Q: The target is a carrier domain-containing protein from Pseudomonadota: MTEDEIRAAVLAALTGVAPDIEDETVDPATPFRDQFDFDSMDLLNFAIALHRSLGVEIPEIDYPKVASLEGCLGYLSGKLQDA

The starting binder is a nanobody, numbered sequentially along its chain: QVQLQESGGGLVQAGGSLRLSCAASGRPFIIVETGWYRQAPGKEREFVATIDLMDTLKYADSVKGRFTISRDNAKNTVYLQMNSLKPEDTAVYYCAANAVDIIDGETDVGSLTEYWGQGTQVTVSS

Co-folded model of the target and the binder:
């Protein structure tokens, strides 16, 4: 998958979990919780949504790594290249 | 179901230290938040510290600077390091967690449920 395809999947999962984000610009470097009303349950559901869409299981220890858009792109591109 | 088991309590002199552990076990689960609470005789249970899935830490004002909460996800264990203990810290300390079960297929989870341990006694002598 290209970086643009991964970004689109991440943003779709993010909007699915937190629909209020749909109309907002996501700052890649800022944690989701610092730019949106995004709690730990949202992060959990987000990780589940990524597993559904990309086939990447995210173990609990890695959740802090996917708490921002920039983190997601780095984490998921690494995991998808190893597939 | 998640089961929580506290350990590390005991008797210690004022100024001393203890490290409490809260081990979680059971069916596959994800812990959203774990916390420590305490109840002294004749008092209401009170919040001590929490750590959530994003590593956000919260402490009661009465323990800030003396207690540290931490987590080892590989062992499903949360710790409470208690330093500079005072007789006022004497209480039963409870571990509590909000968690979901992982449902087969790993693309769905159960309802968020609150679990409590049975408590461990901490006694700080003057």
């Amino acid at each position: 998958m290209t970086e643009d395809e991964i970004r689109a999947a991440v943003l779709a999962a993010l909007t699915g979990v937190a629909p209020d984000i749909e109309d907002e610009t996501v700052d890649p470097a800022t944690p989701f919780r610092d730019q949106f009303d995004f709690d730990s349950m949202d992060l959990l559901n987000f990780a589940i949504a990524l597993h559904r869409s990309l086939g990447v299981e995210i173990p609990e220890i890695d959740y802090p790594k996917v708490a921002s858009l920039e983190g997601c792109l780095g984490y998921l591109s690494g995991k998808l290249q190893d597939a | 179901q998640v089961q929580l088991q506290e350990s590390g309590g005991g008797l210690v002199q004022a100024g001393g230290s203890l490290r409490l552990s809260c081990a979680a076990s059971g069916r596959p689960f994800i812990i959203v938040e774990t916390g420590w609470y305490r109840q002294a005789p004749g008092k209401e249970r009170e919040f001590v510290a929490t750590i959530d899935l994003m590593d956000t830490l919260k402490y009661a004002d009465s323990v800030k600077g003396r207690f540290t909460i931490s987590r080892d996800n590989a062992k499903n264990t949360v710790y409470l390091q208690m330093n500079s203990l005072k007789p006022e810290d004497t209480a039963v300390y409870y571990c509590a967690a909000n968690a979901v079960d992982i449902i087969d297929g790993e693309t769905d989870v159960g309802s968020l449920t609150e679990y409590w341990g049975q408590g461990t006694q901490v006694t700080v002598s003057s």

A: All structures and binding effects here are computed predictions, not measurements.

Q: True or false: with threonine in place of Leu57 and valine in place of Ile102, the binder no longer binds as well.

A: False; predicted binding is about the same. Neither position steadily touches the target before or after, which probably explains it. The parent, meaning the best design so far, stays.

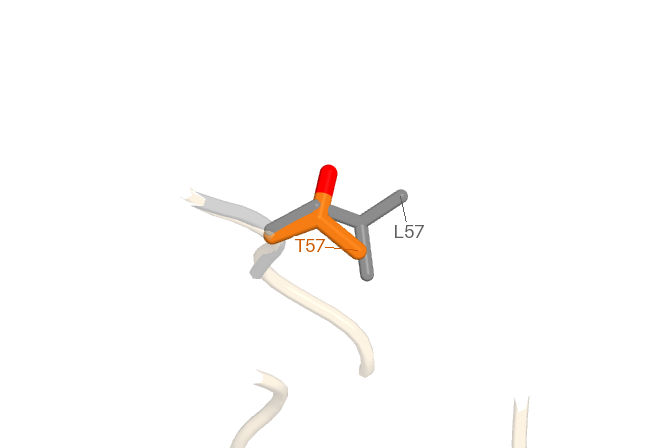
Threonine (orange) in place of Leu57 (gray), with no target residue (otherwise blue) near enough to draw. In every panel, a dashed line is a polar contact in that particular model; some don't hold up in repeat predictions, and the text doesn't count them.

Q: Do isoleucine in place of Val100 and phenylalanine in place of Asp108 leave affinity intact?

A: No, predicted affinity drops. In the parent's CDR3, Val100 touches target Met41 and Leu44, and Asp108 forms a salt bridge with target Arg52. Phenylalanine cannot form that bridge, but this candidate has no reliable placement, so the cause is uncertain.

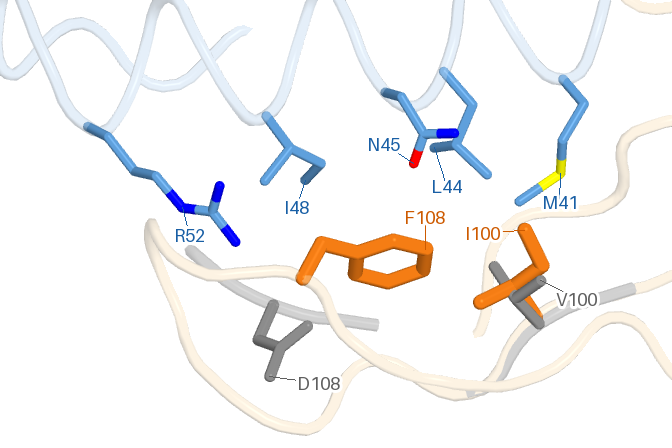
Phenylalanine 108 and isoleucine 100, overlaid on the parent's pose, near target Met41, Leu44 and Arg52.

Q: Are valine in place of Ile30 and glutamate in place of Asp52 bad news for binding?

A: Yes, binding is predicted to suffer. The parent's Ile30 rests against target Leu44 and Glu60, while its Asp52 hydrogen-bonds to target Ser40. Both swaps keep the chemistry but alter reach, which may matter; the new contacts are unresolved.

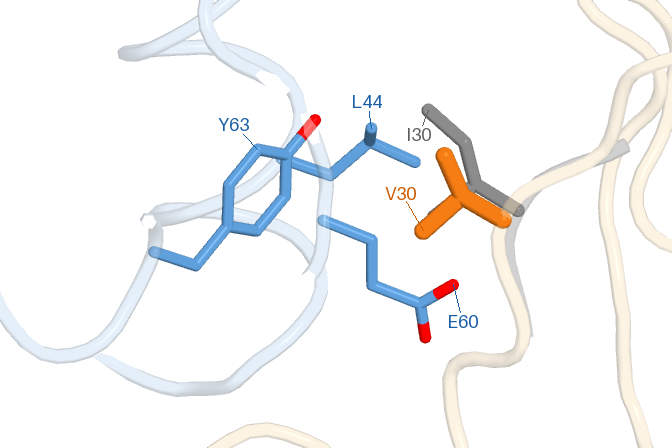
Valine in place of Ile30, near target Leu44, Glu60 and Tyr63.

Q: Do tyrosine in place of Met54 and proline in place of Val109 improve complementarity?

A: Yes, predicted binding improves greatly, and both swaps enter the parent. In CDR2, Met54 lies against target Arg33, Asp39, Ser40 and Leu43. Tyrosine meets target Pro31, Arg33, Leu43 and Ala67, and hydrogen-bonds to the backbone of Arg33 and Phe38. Proline keeps valine's contact with target Ile48.

Elsewhere, binder Asp55 gains target Pro64, binder Thr107 trades target His51 for Ile48, and binder Glu106 loses both a backbone bond to target His51 and its closeness to the like-charged Glu57. Tyrosine's anchoring plausibly helps, but neither swap is isolated.

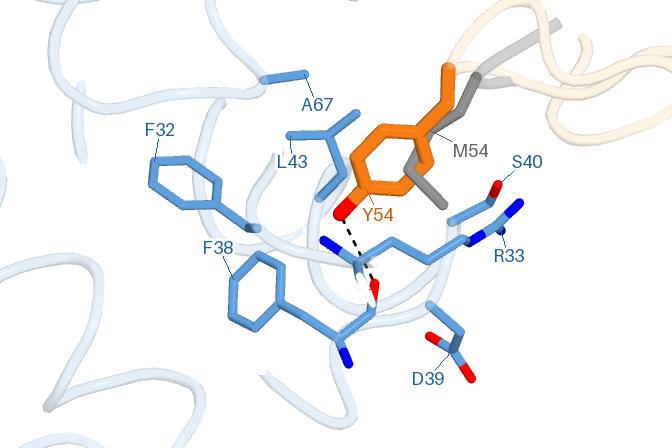
Tyrosine in place of Met54, among target Arg33, Phe38, Leu43 and Ala67.

Q: Is the candidate with isoleucine in place of Val32 and phenylalanine in place of Tyr54 an improvement?

A: No, a predicted step backward. Isoleucine adds target Leu44 to valine's Ser40 and Met41 contacts. Phenylalanine fills much the same site as tyrosine but loses the bonds to the target backbone, suggesting that the hydroxyl matters.

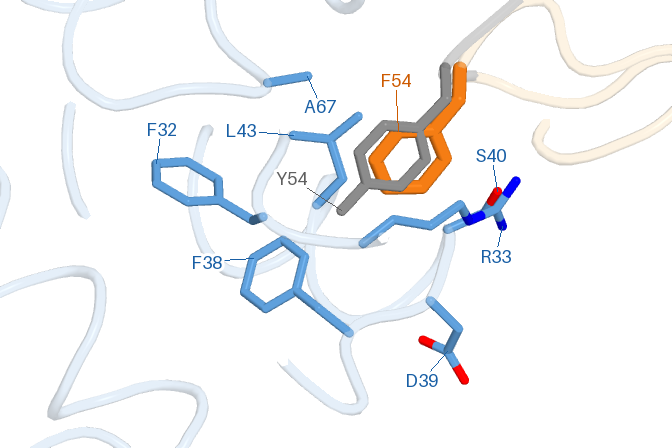
Phenylalanine in place of Tyr54, among target Arg33, Phe38 and Leu43.

Q: Do methionine in place of Ile30 and tyrosine in place of Thr107 weaken or strengthen the association?

A: They weaken it in the model. Position 30 still touches target Leu44, Glu60 and Tyr63, and position 107 still touches Leu44 and Ile48. However, binder Tyr54 loses its bond to target Arg33, and binder Asn73 leaves target Ile61, perhaps because the longer side chains shift the fit.

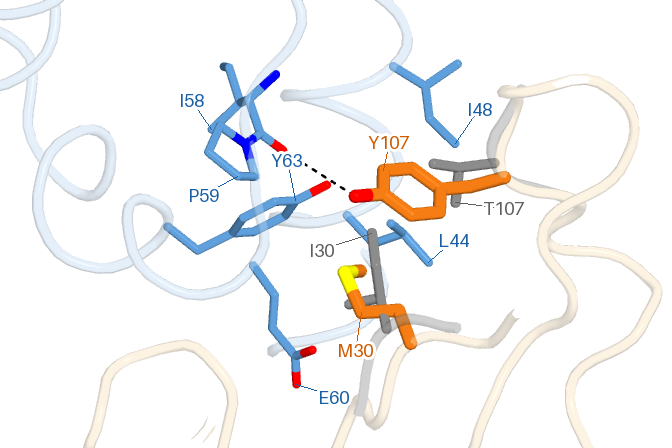
Methionine 30 and tyrosine 107, near target Leu44, Ile48, Glu60 and Tyr63.

Q: True or false: with tryptophan in place of Leu53 and tyrosine in place of Pro109, the candidate binds less well than the parent.

A: True, predicted binding is far worse, with no dependable pose. The parent's Leu53 sits against target Ser40 and Tyr63, and its Pro109 against target Ile48. Large rings may overcrowd either spot.

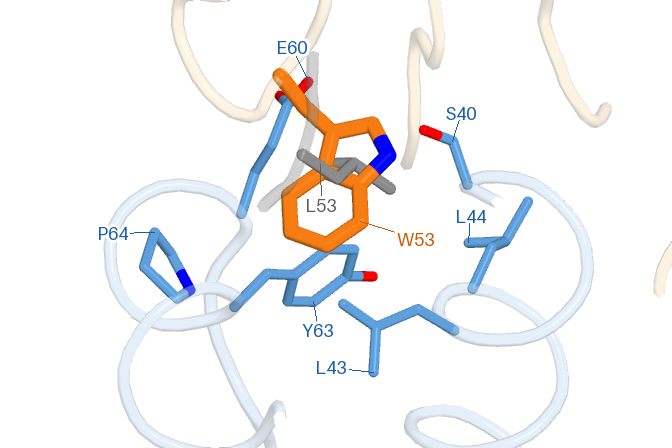
Tryptophan in place of Leu53, near target Ser40, Leu44 and Tyr63.

Q: Does isoleucine in place of Thr107 leave affinity intact?

A: Yes, computed affinity is about level, and the parent stays. Either side chain touches target Leu44 and Ile48, so threonine's hydroxyl seems dispensable. Binder Ile30 loses target Tyr63 without evident cost.

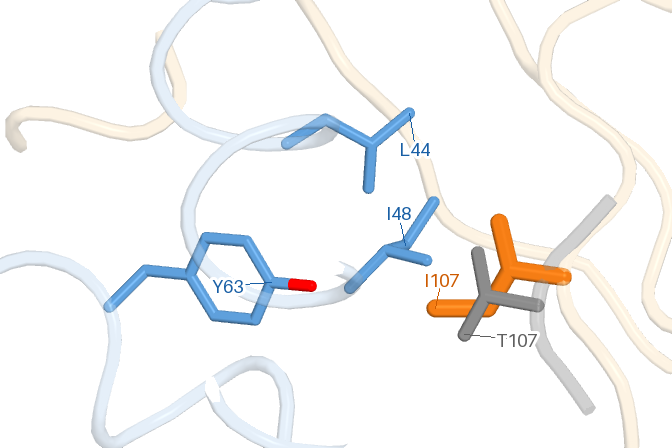
Isoleucine in place of Thr107, near target Leu44, Ile48 and Tyr63.

Q: Are lysine in place of Ile31 and tryptophan in place of Val32 bad news?

A: Yes, very bad for predicted binding. In the parent's CDR1, Ile31 makes a backbone hydrogen bond with target Glu60, and Val32 nestles against target Ser40 and Met41. Tryptophan may be too bulky there, though no trustworthy pose confirms this.

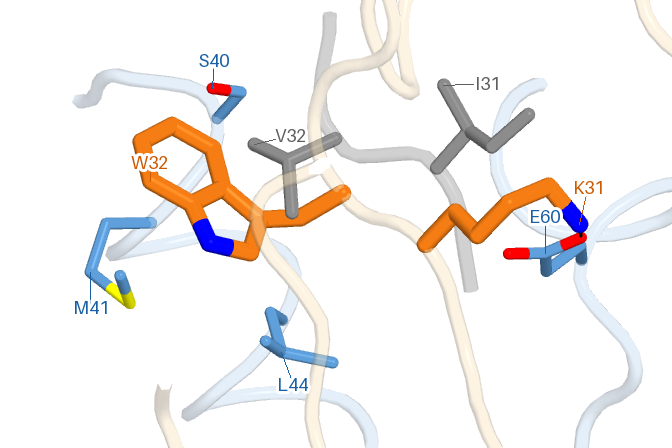
Lysine 31 and tryptophan 32, near target Ser40, Met41 and Glu60.

Q: Does alanine in place of Asp55 improve complementarity?

A: Yes, modelled binding improves, and alanine joins the parent. Both residues touch target Pro64, so the contacts alone do not explain the gain. A methyl group probably suits that nonpolar ring better than a carboxylate, which is costly to withdraw from water.

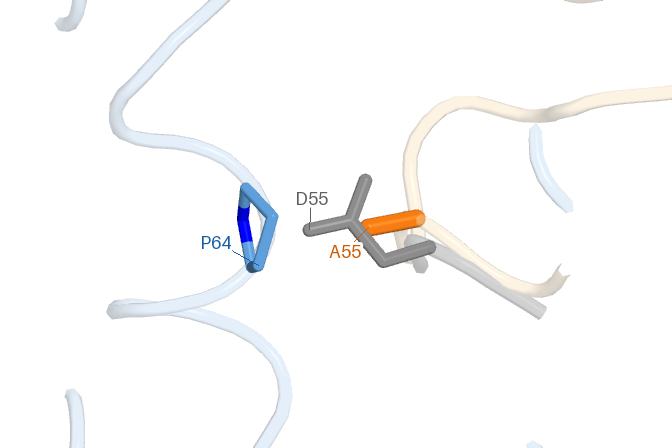
Alanine in place of Asp55, beside target Pro64.

Q: Is the candidate with methionine in place of Tyr54 and isoleucine in place of Thr107 an improvement?

A: No, it is predicted to fall behind. Methionine still touches target Arg33 and Leu43 but loses tyrosine's backbone bonds, and contacts shift elsewhere. Isoleucine keeps target Leu44 and Ile48 and is neutral alone in the previous parent, so losing tyrosine is the likelier cause.

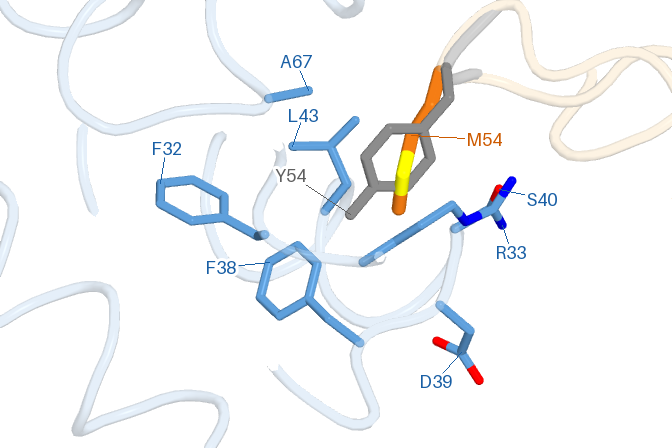
Methionine in place of Tyr54, among target Arg33, Phe38, Asp39 and Leu43.

Q: Do threonine in place of Tyr54 and serine in place of Thr56 weaken or strengthen the association?

A: They are expected to weaken it greatly. Threonine 54 hydrogen-bonds to target Arg33 but gives up Phe38, Leu43 and Ala67, presumably for lack of reach. Serine only grazes target Arg33, where Thr56 makes a hydrogen bond. A regained bond from binder Asp52 to target Ser40 does not compensate.

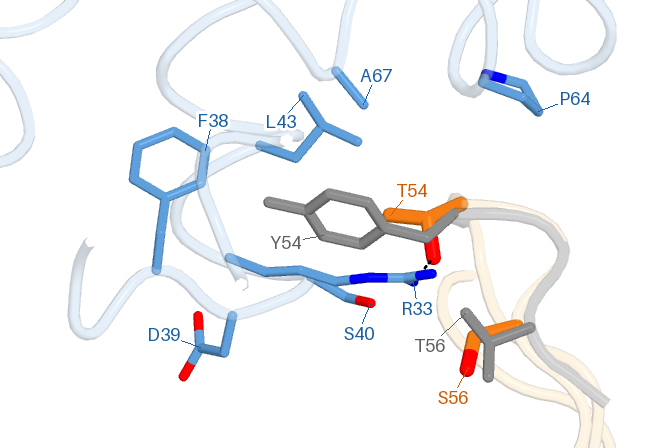
Threonine 54 and serine 56, near target Arg33, Phe38, Leu43 and Ala67.

Q: True or false: with tryptophan in place of Asp52 and threonine in place of Tyr54, binding falls below the parent's.

A: True, far below in the prediction, and the binder's placement is uncertain. Removing both Asp52's salt bridge to target Arg33 and Tyr54's ring probably undoes the hold on that region.

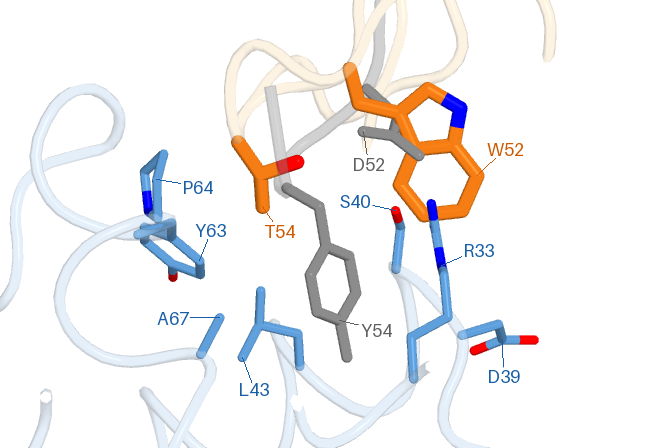
Tryptophan 52 and threonine 54, overlaid on the parent's pose, near target Arg33, Ser40 and Leu43.

Q: Do tyrosine in place of Leu53 and isoleucine in place of Leu112 leave affinity intact?

A: No, predicted affinity drops sharply. The parent's Leu53 fits against target Ser40, Leu44 and Tyr63, and its Leu112 against target Met41. A ring at 53 may again be too large, but no credible pose emerges, and either swap could contribute.

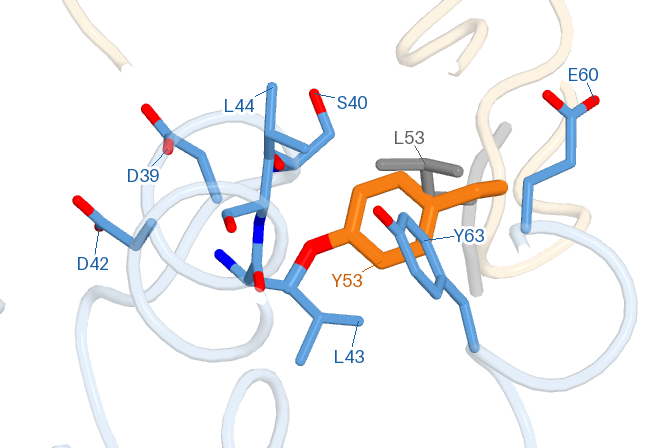
Tyrosine in place of Leu53, near target Ser40, Leu44 and Tyr63.

Q: Are isoleucine in place of Val32 and glutamine in place of Leu53 bad news?

A: Yes, computed binding is far worse, and the new contacts cannot be assigned. Glutamine would bring a polar amide to leucine's largely nonpolar site. Isoleucine, present in an earlier losing candidate too, may crowd valine's place by target Ser40 and Met41.

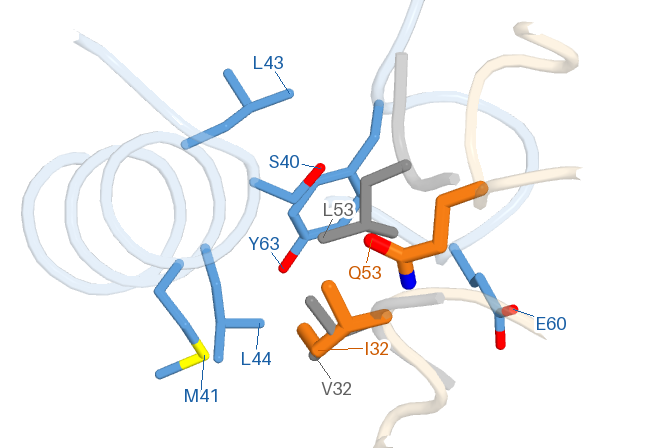
Isoleucine 32 and glutamine 53, overlaid on the parent's pose, near target Ser40, Met41, Leu44 and Tyr63.

Q: Do valine in place of Phe29 and asparagine in place of Ile31 improve complementarity?

A: Yes, predicted binding improves, and both swaps are kept. In this parent Ile31 only brushes target Glu60, whereas asparagine lies against it and hydrogen-bonds through backbone and side chain. Position 29 hardly meets that glutamate either way. Binder Asp52 also gains a bond to target Ser40, while binder Thr107 leaves target Leu44. Asparagine's bonding is a plausible explanation, though it is not tested alone.

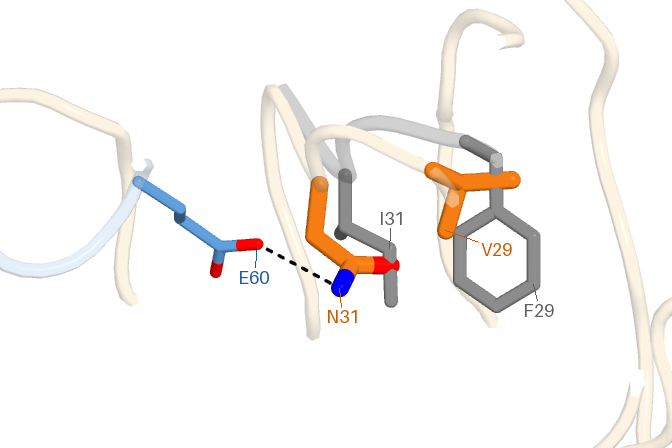
Valine 29 and asparagine 31, near target Glu60.

Q: Which design is best overall?

A: The one carrying Val29, Asn31, Tyr54, Ala55 and Pro109, which has a confidently modelled interface and is predicted to bind far better than the start: QVQLQESGGGLVQAGGSLRLSCAASGRPVINVETGWYRQAPGKEREFVATIDLYATLKYADSVKGRFTISRDNAKNTVYLQMNSLKPEDTAVYYCAANAVDIIDGETDPGSLTEYWGQGTQVTVSS

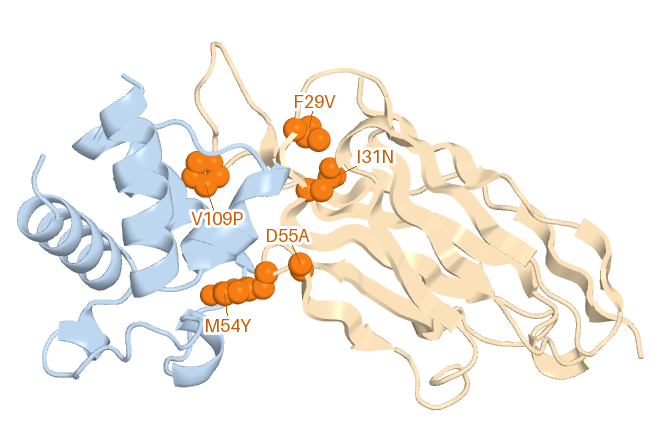
The final complex, with the target pale blue, the binder pale orange and changed side chains as orange spheres.

Q: What does this target want from a binder?

A: In CDR2, the predictions favor tyrosine at 54, its ring against target Leu43 and Ala67 and its hydroxyl suited to the backbone of Arg33 and Phe38. Around it, they favor aspartate at 52 for target Arg33 and Ser40, leucine at 53 for target Leu44 and Tyr63, and small, uncharged alanine at 55 for target Pro64.

Target Glu60 appears to suit polar partners: binder Asn31, plus a salt bridge from framework Arg71. Modest, mostly nonpolar side chains at binder 30, 32, 100, 107, 109 and 112 cover the target helix bearing Met41, Leu44 and Ile48.

The predictions argue against replacing Tyr54, putting large rings at 32, 52 or 53, or making 53 polar, although each warning rests on paired swaps.